Side-chain edits in a minibinder against a bacterial pyrophosphokinase

The site on bacterial 2-amino-4-hydroxy-6-hydroxymethyldihydropteridine pyrophosphokinase poses a problem of mixed chemistry. A helix bearing both acidic and basic side chains lies beside a strand with exposed backbone groups and nonpolar patches. A binder must cover this surface while compensating the polar groups it takes away from water. All structures and binding outcomes here are computed predictions, not measurements.

Target sequence: MRCFLCLGSNVGRREDHIARALSLLNDRGLKIIRSSRLYETKPVEVNDEQENYLNMVVEGSFGGGAFDLLDICREVERSLGRTRPYRHAPRTMDIDILLIEGIEIMDEHLTVPHPLMEERAFVLYPLAEIAPDLILPSGRTASDVKNGMKDDEIVVILDR

Starting binder sequence: QSEKSIELRQKLFQLLFQLYKVFREERKEKKKEKGEDDDDDEDVATAFLYFFQYFQDLLDALQ

A model of the two together, with the target as the first chain:
């Protein structure tokens, strides 16, 4: 099944965590088709010693079911991440399932398409890069939803 | 967006992941031999992630 994931990290070696997460997902059967560039977003309000978030969206193919995909995402997060002992705590790795082609799920542990994907600049900017014509739950394209976002967040491509 | 293009992209990513694993392990072994901290593996990861983009841009330009 064709799927889109968002990977994010805002603590320590963020690029290393993202590369390791991709490698671990690949080992568990996620075959990458496309990946976005890295996008950096500043944490809102207070940022004592936290680094900015880095996010990437990938398109891939997975031979298992949606809950099997959730299980490997959680396993990879656990192997790389730390618990979040308080609100707004830094995250080593966060992996969200955005969309699975032809599948809608409303479950206690998994909602697909992701309910907040059309509200998050750190999702929409990388998603629109690799899949600008993808039809989102609202019926709009990823490009149209991204272009309609407010300038409240600073979302910057990490370039050379 | 052909099936051949998708298959080529998947094969390329598989190759890149294998190279990444090899280079990451070799770098960790060299640092371990010298007693250095291996906290700077980020250079390998950064270069690897940029190779994803270079190869994708190349494939897009050839289509």
């Amino acid at each position: 099944m064709r799927c889109f994931l968002c990977l994010g990290s805002n603590v320590g070696r963020r690029e290393d965590h993202i590369a390791r997460a991709l490698s671990l997902l690949n080992d568990r059967g996620l075959k990458i088709i496309r990946s976005s560039r890295l996008y950096e977003t500043k944490p809102v309000e207070v940022n004592d010693e936290q680094e900015n978030y880095l996010n990437m969206v990938v398109e891939g193919s997975f031979g298992g079911g949606a809950f099997d995909l959730l299980d490997i995402c959680r396993e990879v997060e656990r192997s790389l991440g730390r618990t979040r002992p308080y609100r707004h705590a830094p995250r080593t790795m966060d992996i969200d399932i955005l969309l699975i082609e032809g599948i809608e799920i409303m479950d206690e542990h998994l909602t697909v398409p992701h309910p907040l994907m059309e509200e998050r600049a750190f999702v929409l900017y990388p998603l629109a890069e690799i899949a600008p014509d993808l039809i989102l739950p609202s019926g709009r394209t990823a490009s149209d939803v991204k272009n309609g976002m407010k300038d409240d967040e600073i979302v910057v491509i990490l370039d050379r | 967006q052909s099936e051949k293009s998708i298959e080529l992209r998947q094969k390329l990513f598989q190759l890149l992941f294998q190279l990444y694993k090899v280079f990451r392990e070799e770098r960790k072994e060299k640092k371990k031999e010298k007693g250095e901290d291996d906290d700077d593996d980020e250079d390998v990861a950064t270069a690897f992630l940029y190779f994803f983009q270079y190869f994708q841009d190349l494939l897009d330009a050839l289509q």

The 63-residue binder has two helices joined by an acidic loop. Its first helix runs from the target's Ile33 to the target helix carrying Ala19 and Ser23, its loop approaches the target's Arg13, and its second helix reaches the target's Ser35. Each mutant is built on and compared with the running best, initially the starting design.

The binder is changed by alanine 45 to proline and phenylalanine 52 to tyrosine, and the predicted result is a large impairment of binding. No reliable complex emerges. Both positions are in the second helix, where Ala45 rests against the target's Asp16 and Phe52 grazes its Leu22 and Ser35. Proline may disrupt the helix, or the new hydroxyl may be poorly accommodated, but the effects cannot be separated.

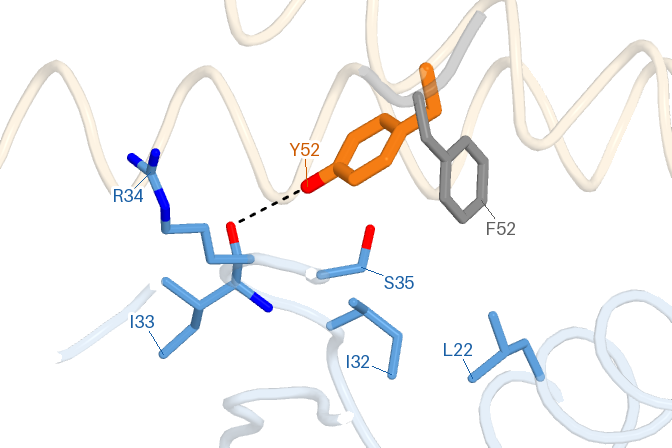
Phenylalanine 52 to tyrosine is shown near the target's Leu22, Ile32 and Ser35, with the old side chain gray, the new one orange and target residues blue. The close-ups each come from a single predicted structure, whose polar contacts are dashed; the description keeps to bonds found in a majority of the models.

In the glutamine 56 to tyrosine mutant, predicted recognition of the target is much poorer than in the running best. Gln56, in the second helix, hydrogen bonds to both the backbone and side chain of the target's Ser35. The mutant has no dependable pose, plausibly because a rigid ring cannot reproduce the amide's bonding geometry.

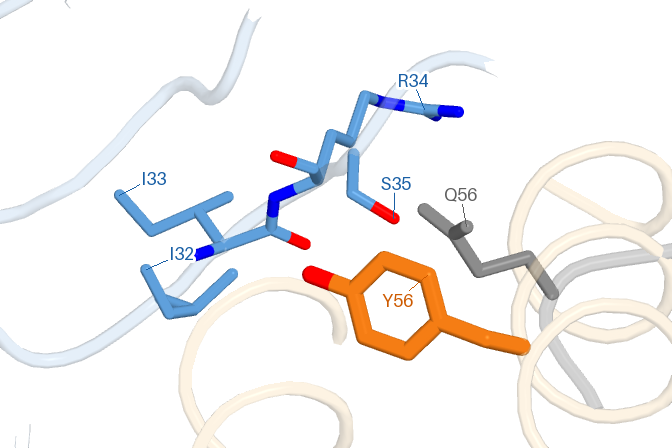
Glutamine 56 to tyrosine is overlaid on the earlier pose, beside the target's Arg34 and Ser35.

For the binder in complex with the target, glutamine 53 to phenylalanine is predicted to enhance affinity. Gln53, also in the second helix, hydrogen bonds to the target's Ser35 and Ser36 and lies against Arg37. Phenylalanine gives up those bonds, keeps Arg37 and reaches the target's Leu38 and Met56. Burial of this nonpolar patch appears to outweigh the lost polar contacts. The mutant becomes the running best.

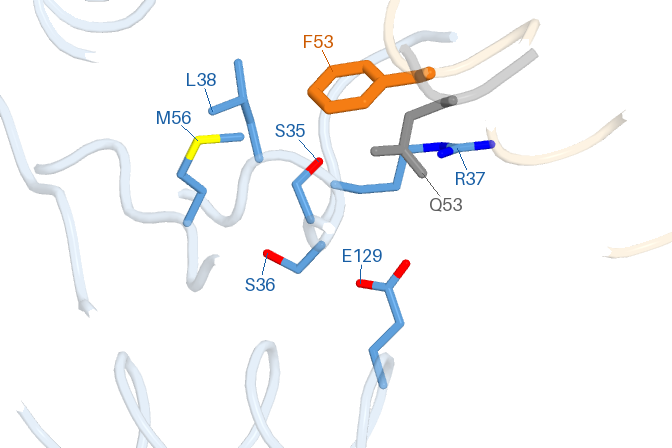
Glutamine 53 to phenylalanine is shown with the target's Ser35, Arg37, Leu38 and Met56.

The binder is next changed by aspartate 40 to threonine, and enhanced binding is predicted. In the loop, Asp40 contacts the target's Arg13 and forms a salt bridge with Arg20, but also sits near the like charge of Asp16. Threonine hydrogen bonds to Arg13 and packs against both Arg13 and Asp16, so relief of repulsion may more than repay the lost salt bridge. The binder's Gln10 also gains a hydrogen bond to the target's Lys31 backbone. This edit is carried forward.

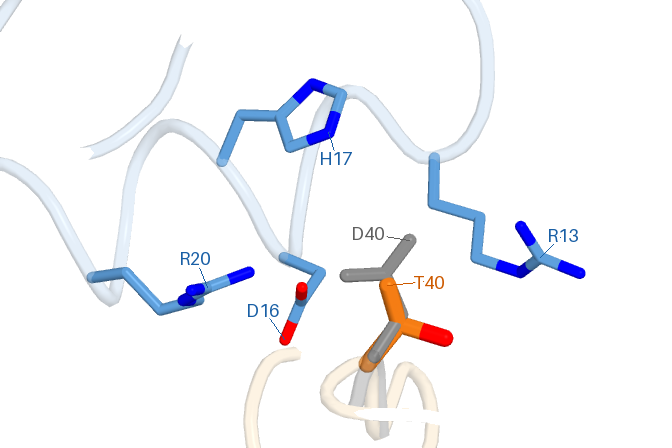
Aspartate 40 to threonine is shown among the target's Arg13, Asp16 and Arg20.

With glutamine 10 to isoleucine, modelled recognition falls far below that of the running best. Gln10, in the first helix, lies against the target's Lys31 and Ile33 and hydrogen bonds to the Lys31 backbone and Ser61. Isoleucine has no side-chain donor or acceptor, which may explain why the mutant cannot be placed with confidence.

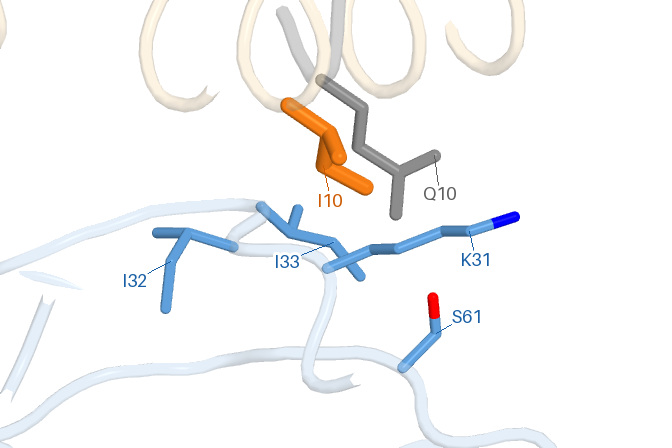
Glutamine 10 to isoleucine is overlaid on the earlier pose, near the target's Lys31, Ile33 and Ser61.

Leucine 49 to phenylalanine is predicted to be a strongly affinity-reducing edit. From the second helix, Leu49 touches the target's Glu15, Ala19 and Leu158. An aromatic ring might seem suited to these largely nonpolar neighbors, but the mutant yields no trustworthy pose from which to read a cause.

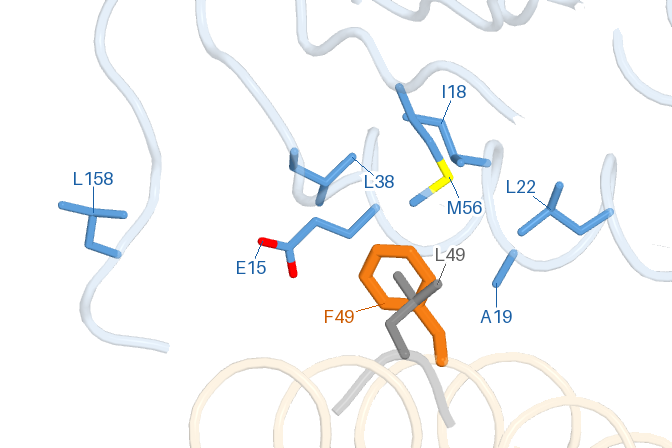
Leucine 49 to phenylalanine is shown with the target's Glu15, Ala19, Leu38 and Leu158.

The binder is changed by phenylalanine 17 to tyrosine and phenylalanine 48 to histidine, and severe impairment is predicted. Phe17, in the first helix, covers the target's Leu22, Ser23, Asn26 and Ile32, while Phe48, in the second, meets Ala19. The mutant's placement is uncertain. Both edits bring polar atoms to packed positions, a possible cost that cannot be assigned to either alone.

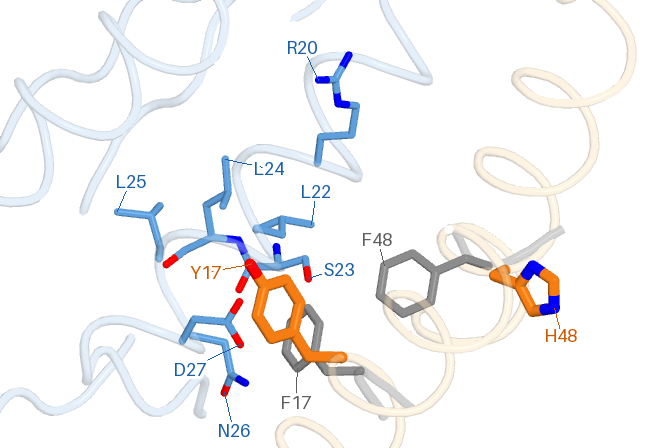
The mutant with phenylalanine 17 to tyrosine and phenylalanine 48 to histidine is overlaid on the earlier pose, near the target's Leu22, Ser23 and Asn26.

In the mutant combining glutamine 1 to methionine and phenylalanine 17 to leucine, predicted recognition improves over the running best. The terminal Gln1 only brushes the target's Arg34, whereas methionine settles on its Ile33, as does the binder's Phe13. Leu17 retains the target's Leu22, Ser23 and Asn26 but releases Ile32. Better nonpolar coverage of Ile33 may offset the hydrogen bonds lost by the binder's Arg9, Gln14 and Thr40, although neither edit is isolated. Both enter the running best.

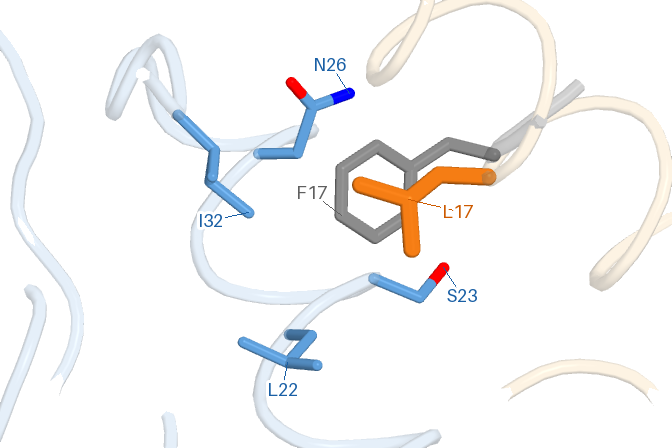
Phenylalanine 17 to leucine is shown with the target's Leu22, Ser23, Asn26 and Ile32.

Glutamine 14 to asparagine is approximately neutral for predicted affinity. Gln14, in the first helix, now scarcely reaches the target's Asn26, and the shorter amide forms a hydrogen bond with it. The binder's Phe53 meanwhile loses the target's Ser36. The new bond may do little more than replace one to water, and the edit is not kept.

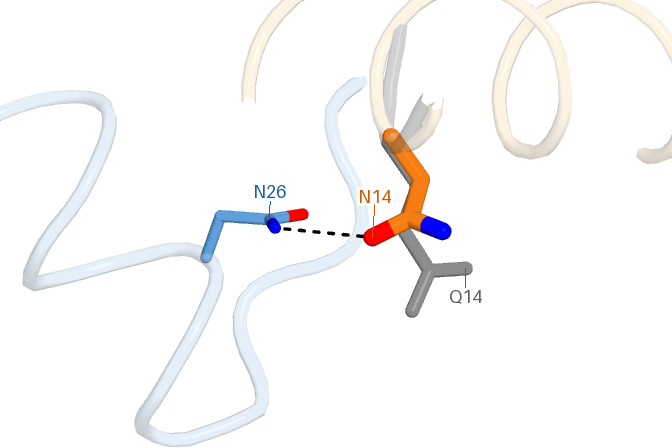
Glutamine 14 to asparagine is shown beside the target's Asn26.

The binder is changed by threonine 40 to aspartate and leucine 49 to phenylalanine, and binding is predicted to suffer. Thr40 lies against the target's Arg13, while aspartate finds no stable partner. Leu49 now touches only the target's Glu15, and phenylalanine extends to Ile18, Ala19, Leu22, Leu38, Met56 and Leu158. However, the binder loses the bond from Gln10 to the target's Lys31 and the salt bridge from Asp39 to its Arg20, suggesting that local packing comes with an unfavorable shift elsewhere.

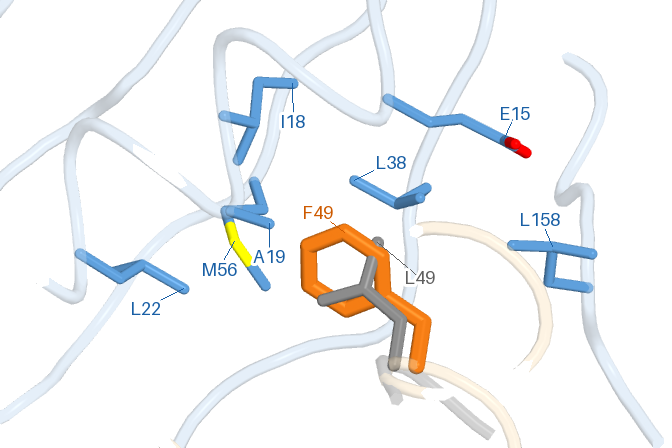
Leucine 49 to phenylalanine is shown among the target's Ile18, Leu22, Leu38 and Met56.

In the aspartate 41 to asparagine mutant, computed recognition is poorer than in the running best. Asp41 makes a backbone hydrogen bond with the target's Asp16, a residue that asparagine hardly contacts. The binder's Asp39 also loses the target's Arg20, and its Glu42 loses a bond to the Asp16 backbone. Removing a charge near an acid might be expected to help, but this aspartate seems to organize the loop.

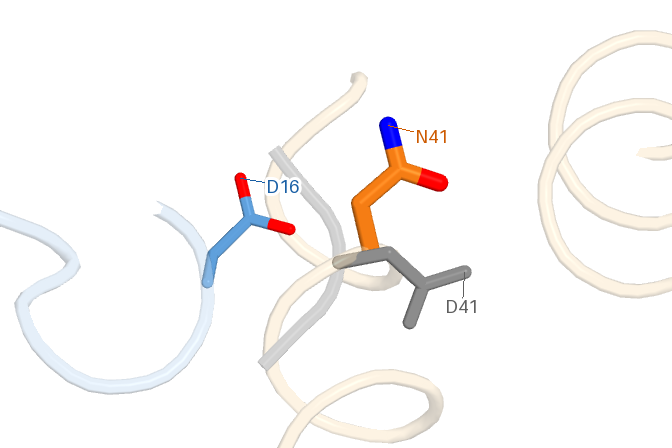
Aspartate 41 to asparagine is shown beside the target's Asp16.

Together, glutamate 42 to serine and leucine 49 to tryptophan are roughly affinity-neutral in the prediction. Glu42, early in the second helix, bonds to the backbone of the target's Glu15 and Asp16 but sits near the charge of Glu15. Serine removes that repulsion and hydrogen bonds to Glu15. Tryptophan bonds to the Glu15 backbone and fills the target's Ile18, Leu38 and Met56 patch, while the binder's Phe53 loses Met56 and its Gln10 loses the Lys31 bond. A large ring can therefore fit in this pairing, though gains and losses apparently cancel. Neither edit is retained.

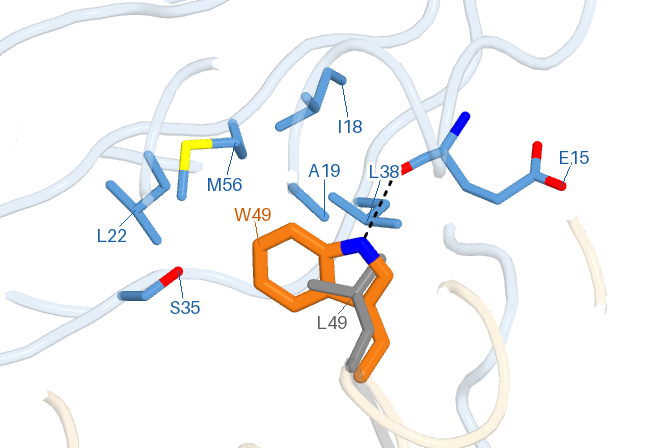
Leucine 49 to tryptophan is shown with the target's Glu15, Ile18, Leu38 and Met56.

The binder is changed by aspartate 39 to glutamate, and the prediction is impaired binding. Asp39 forms a salt bridge with the target's Arg20, whereas glutamate holds no lasting contact. The binder's Thr40 and Asp41 also lose their contacts with the target's Arg13 and Asp16, respectively. Because the charge is unchanged, side-chain length probably matters to this loop.

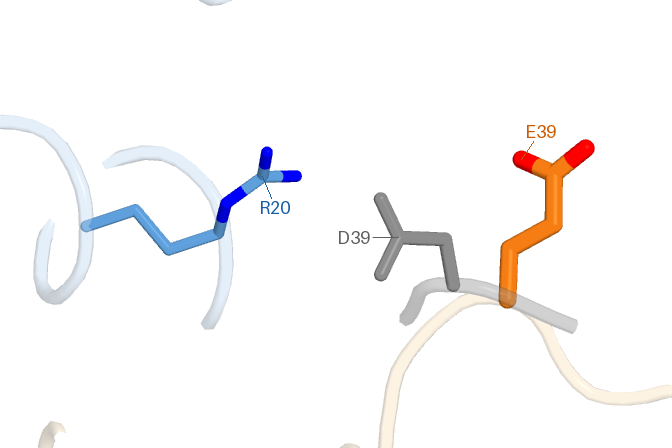
Aspartate 39 to glutamate is shown near the target's Arg20.

With leucine 49 to phenylalanine and phenylalanine 55 to leucine, predicted recognition is weaker than in the running best. Position 55, in the second helix, stays clear of the target with either residue. Phe49 again spreads from the target's Glu15 across the nonpolar patch, and the binder again loses its Gln10 bond to Lys31 and its Asp39 bridge to Arg20. The recurrence suggests that these losses accompany the ring.

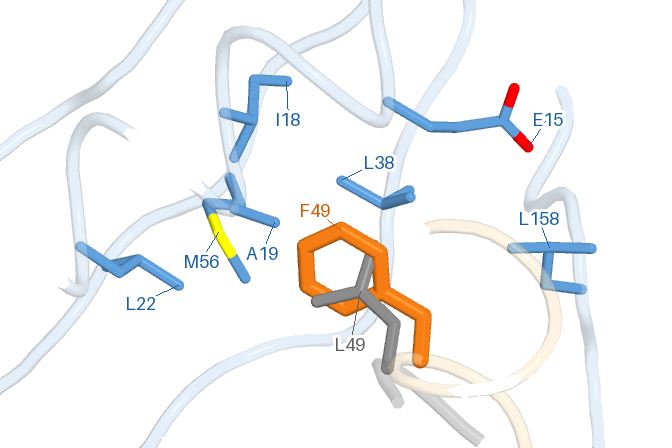
Leucine 49 to phenylalanine is shown with the target's Glu15, Ala19, Leu22 and Met56.

Tyrosine 50 to glutamate combined with phenylalanine 53 to isoleucine is predicted to reduce affinity. Tyr50, in the second helix, skims the target's Arg160, and glutamate forms no salt bridge in its place. Isoleucine keeps the target's Arg37 but loses Ser36 and Met56, and the binder's Gln10 loses its Lys31 bond. Shorter reach at position 53 is a plausible cause, though the edits are not separated.

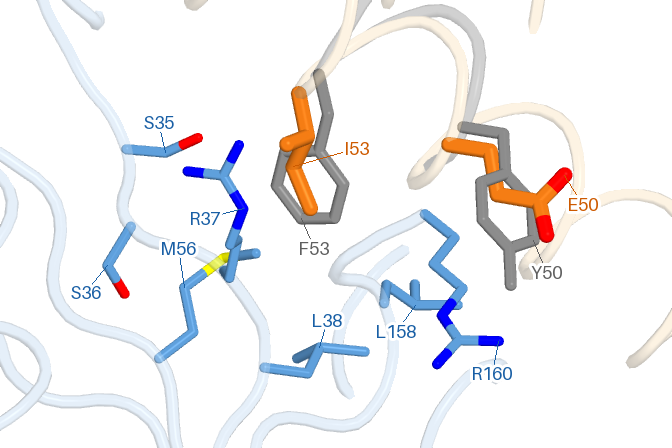
Phenylalanine 53 to isoleucine and tyrosine 50 to glutamate are shown near the target's Arg37, Met56 and Arg160.

The binder is changed by phenylalanine 23 to glycine and leucine 49 to phenylalanine, and a large impairment is predicted. Position 23 has no steady target contact before or after, but glycine may destabilize the first helix. Phe49 trades the target's Glu15 for the nonpolar patch, while the binder's Gln10 loses its bonds to both Lys31 and Ser61 of the target. Since the ring alone also fares badly, glycine need not be the cause.

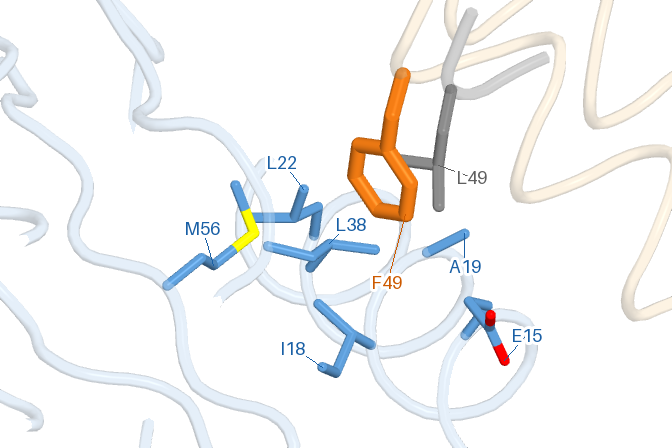
Leucine 49 to phenylalanine is shown against the target's Ile18, Ala19, Leu22 and Leu38.

In the mutant with glutamine 10 to isoleucine and threonine 40 to aspartate, modelled recognition is far poorer than in the running best. No credible pose is obtained. The edits remove the amide that bonds to the target's Lys31 and Ser61 and restore a charge near its Asp16. Each has been unfavorable before, and both may contribute.

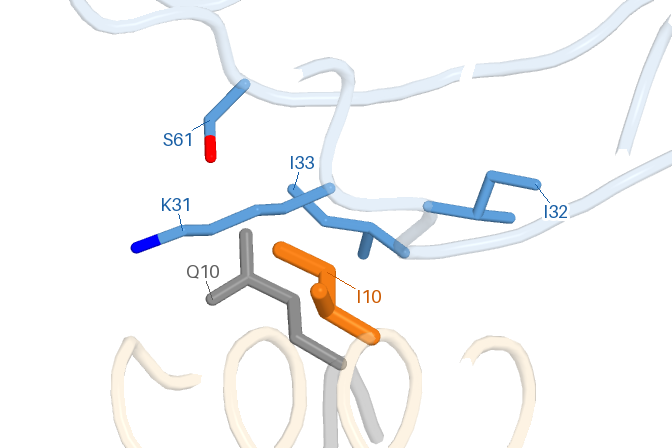
Glutamine 10 to isoleucine is overlaid on the earlier pose, beside the target's Lys31, Ile32, Ile33 and Ser61.

Glutamine 10 to isoleucine alone, now on the running best containing Met1 and Leu17, is predicted to reduce affinity sharply. This time a pose is available. Isoleucine still packs against the target's Lys31 and Ile33, but the hydrogen bonds to Lys31 and Ser61 are gone. Added packing by the binder's Phe13 and Leu49 does not compensate, supporting the inference that this position needs its polar group.

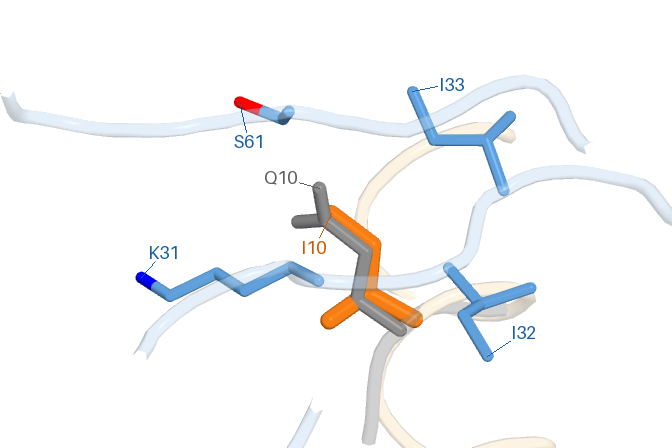
Glutamine 10 to isoleucine is shown with the target's Lys31, Ile33 and Ser61.

The best design overall carries glutamine 1 to methionine, phenylalanine 17 to leucine, aspartate 40 to threonine and glutamine 53 to phenylalanine. It is predicted to bind far better than the starting design, with a confidently modelled interface.

Final binder sequence: MSEKSIELRQKLFQLLLQLYKVFREERKEKKKEKGEDDDTDEDVATAFLYFFFYFQDLLDALQ

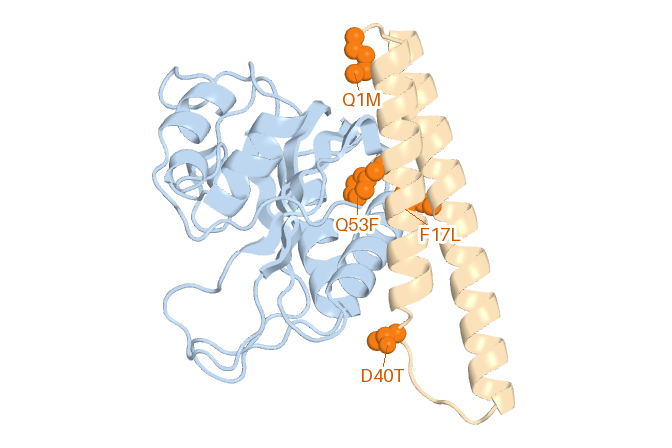
The final complex is shown with the target pale blue, the binder pale orange and the side chains that differ from the start as orange spheres.

On this target, the predictions favor nonpolar coverage held in place by specific polar contacts. The binder's Met1, Ile6 and Phe13 cover the target's Ile33, and its Leu17 lies on Leu22, with Met1 and Leu17 supported only as a pair. An aromatic ring at binder position 53 reaches the target's Arg37 and Met56. Glutamines at binder positions 10 and 56 supply hydrogen bonds to the target's backbone at Lys31 and Ser35. In the binder's loop, the preferred pattern is aspartate at 39 for the target's Arg20, neutral threonine at 40 and aspartate at 41. Salt bridges from the binder's Lys21, Arg24 and Asp57 to the target's Asp27, Asp16 and Arg37 are present but untested.

The predictions disfavor isoleucine at binder position 10, tyrosine at 56, a longer acid at 39 and loss of the charge at 41. They also favor leucine over phenylalanine at 49, where extra packing offers no predicted benefit and coincides with lost polar contacts elsewhere.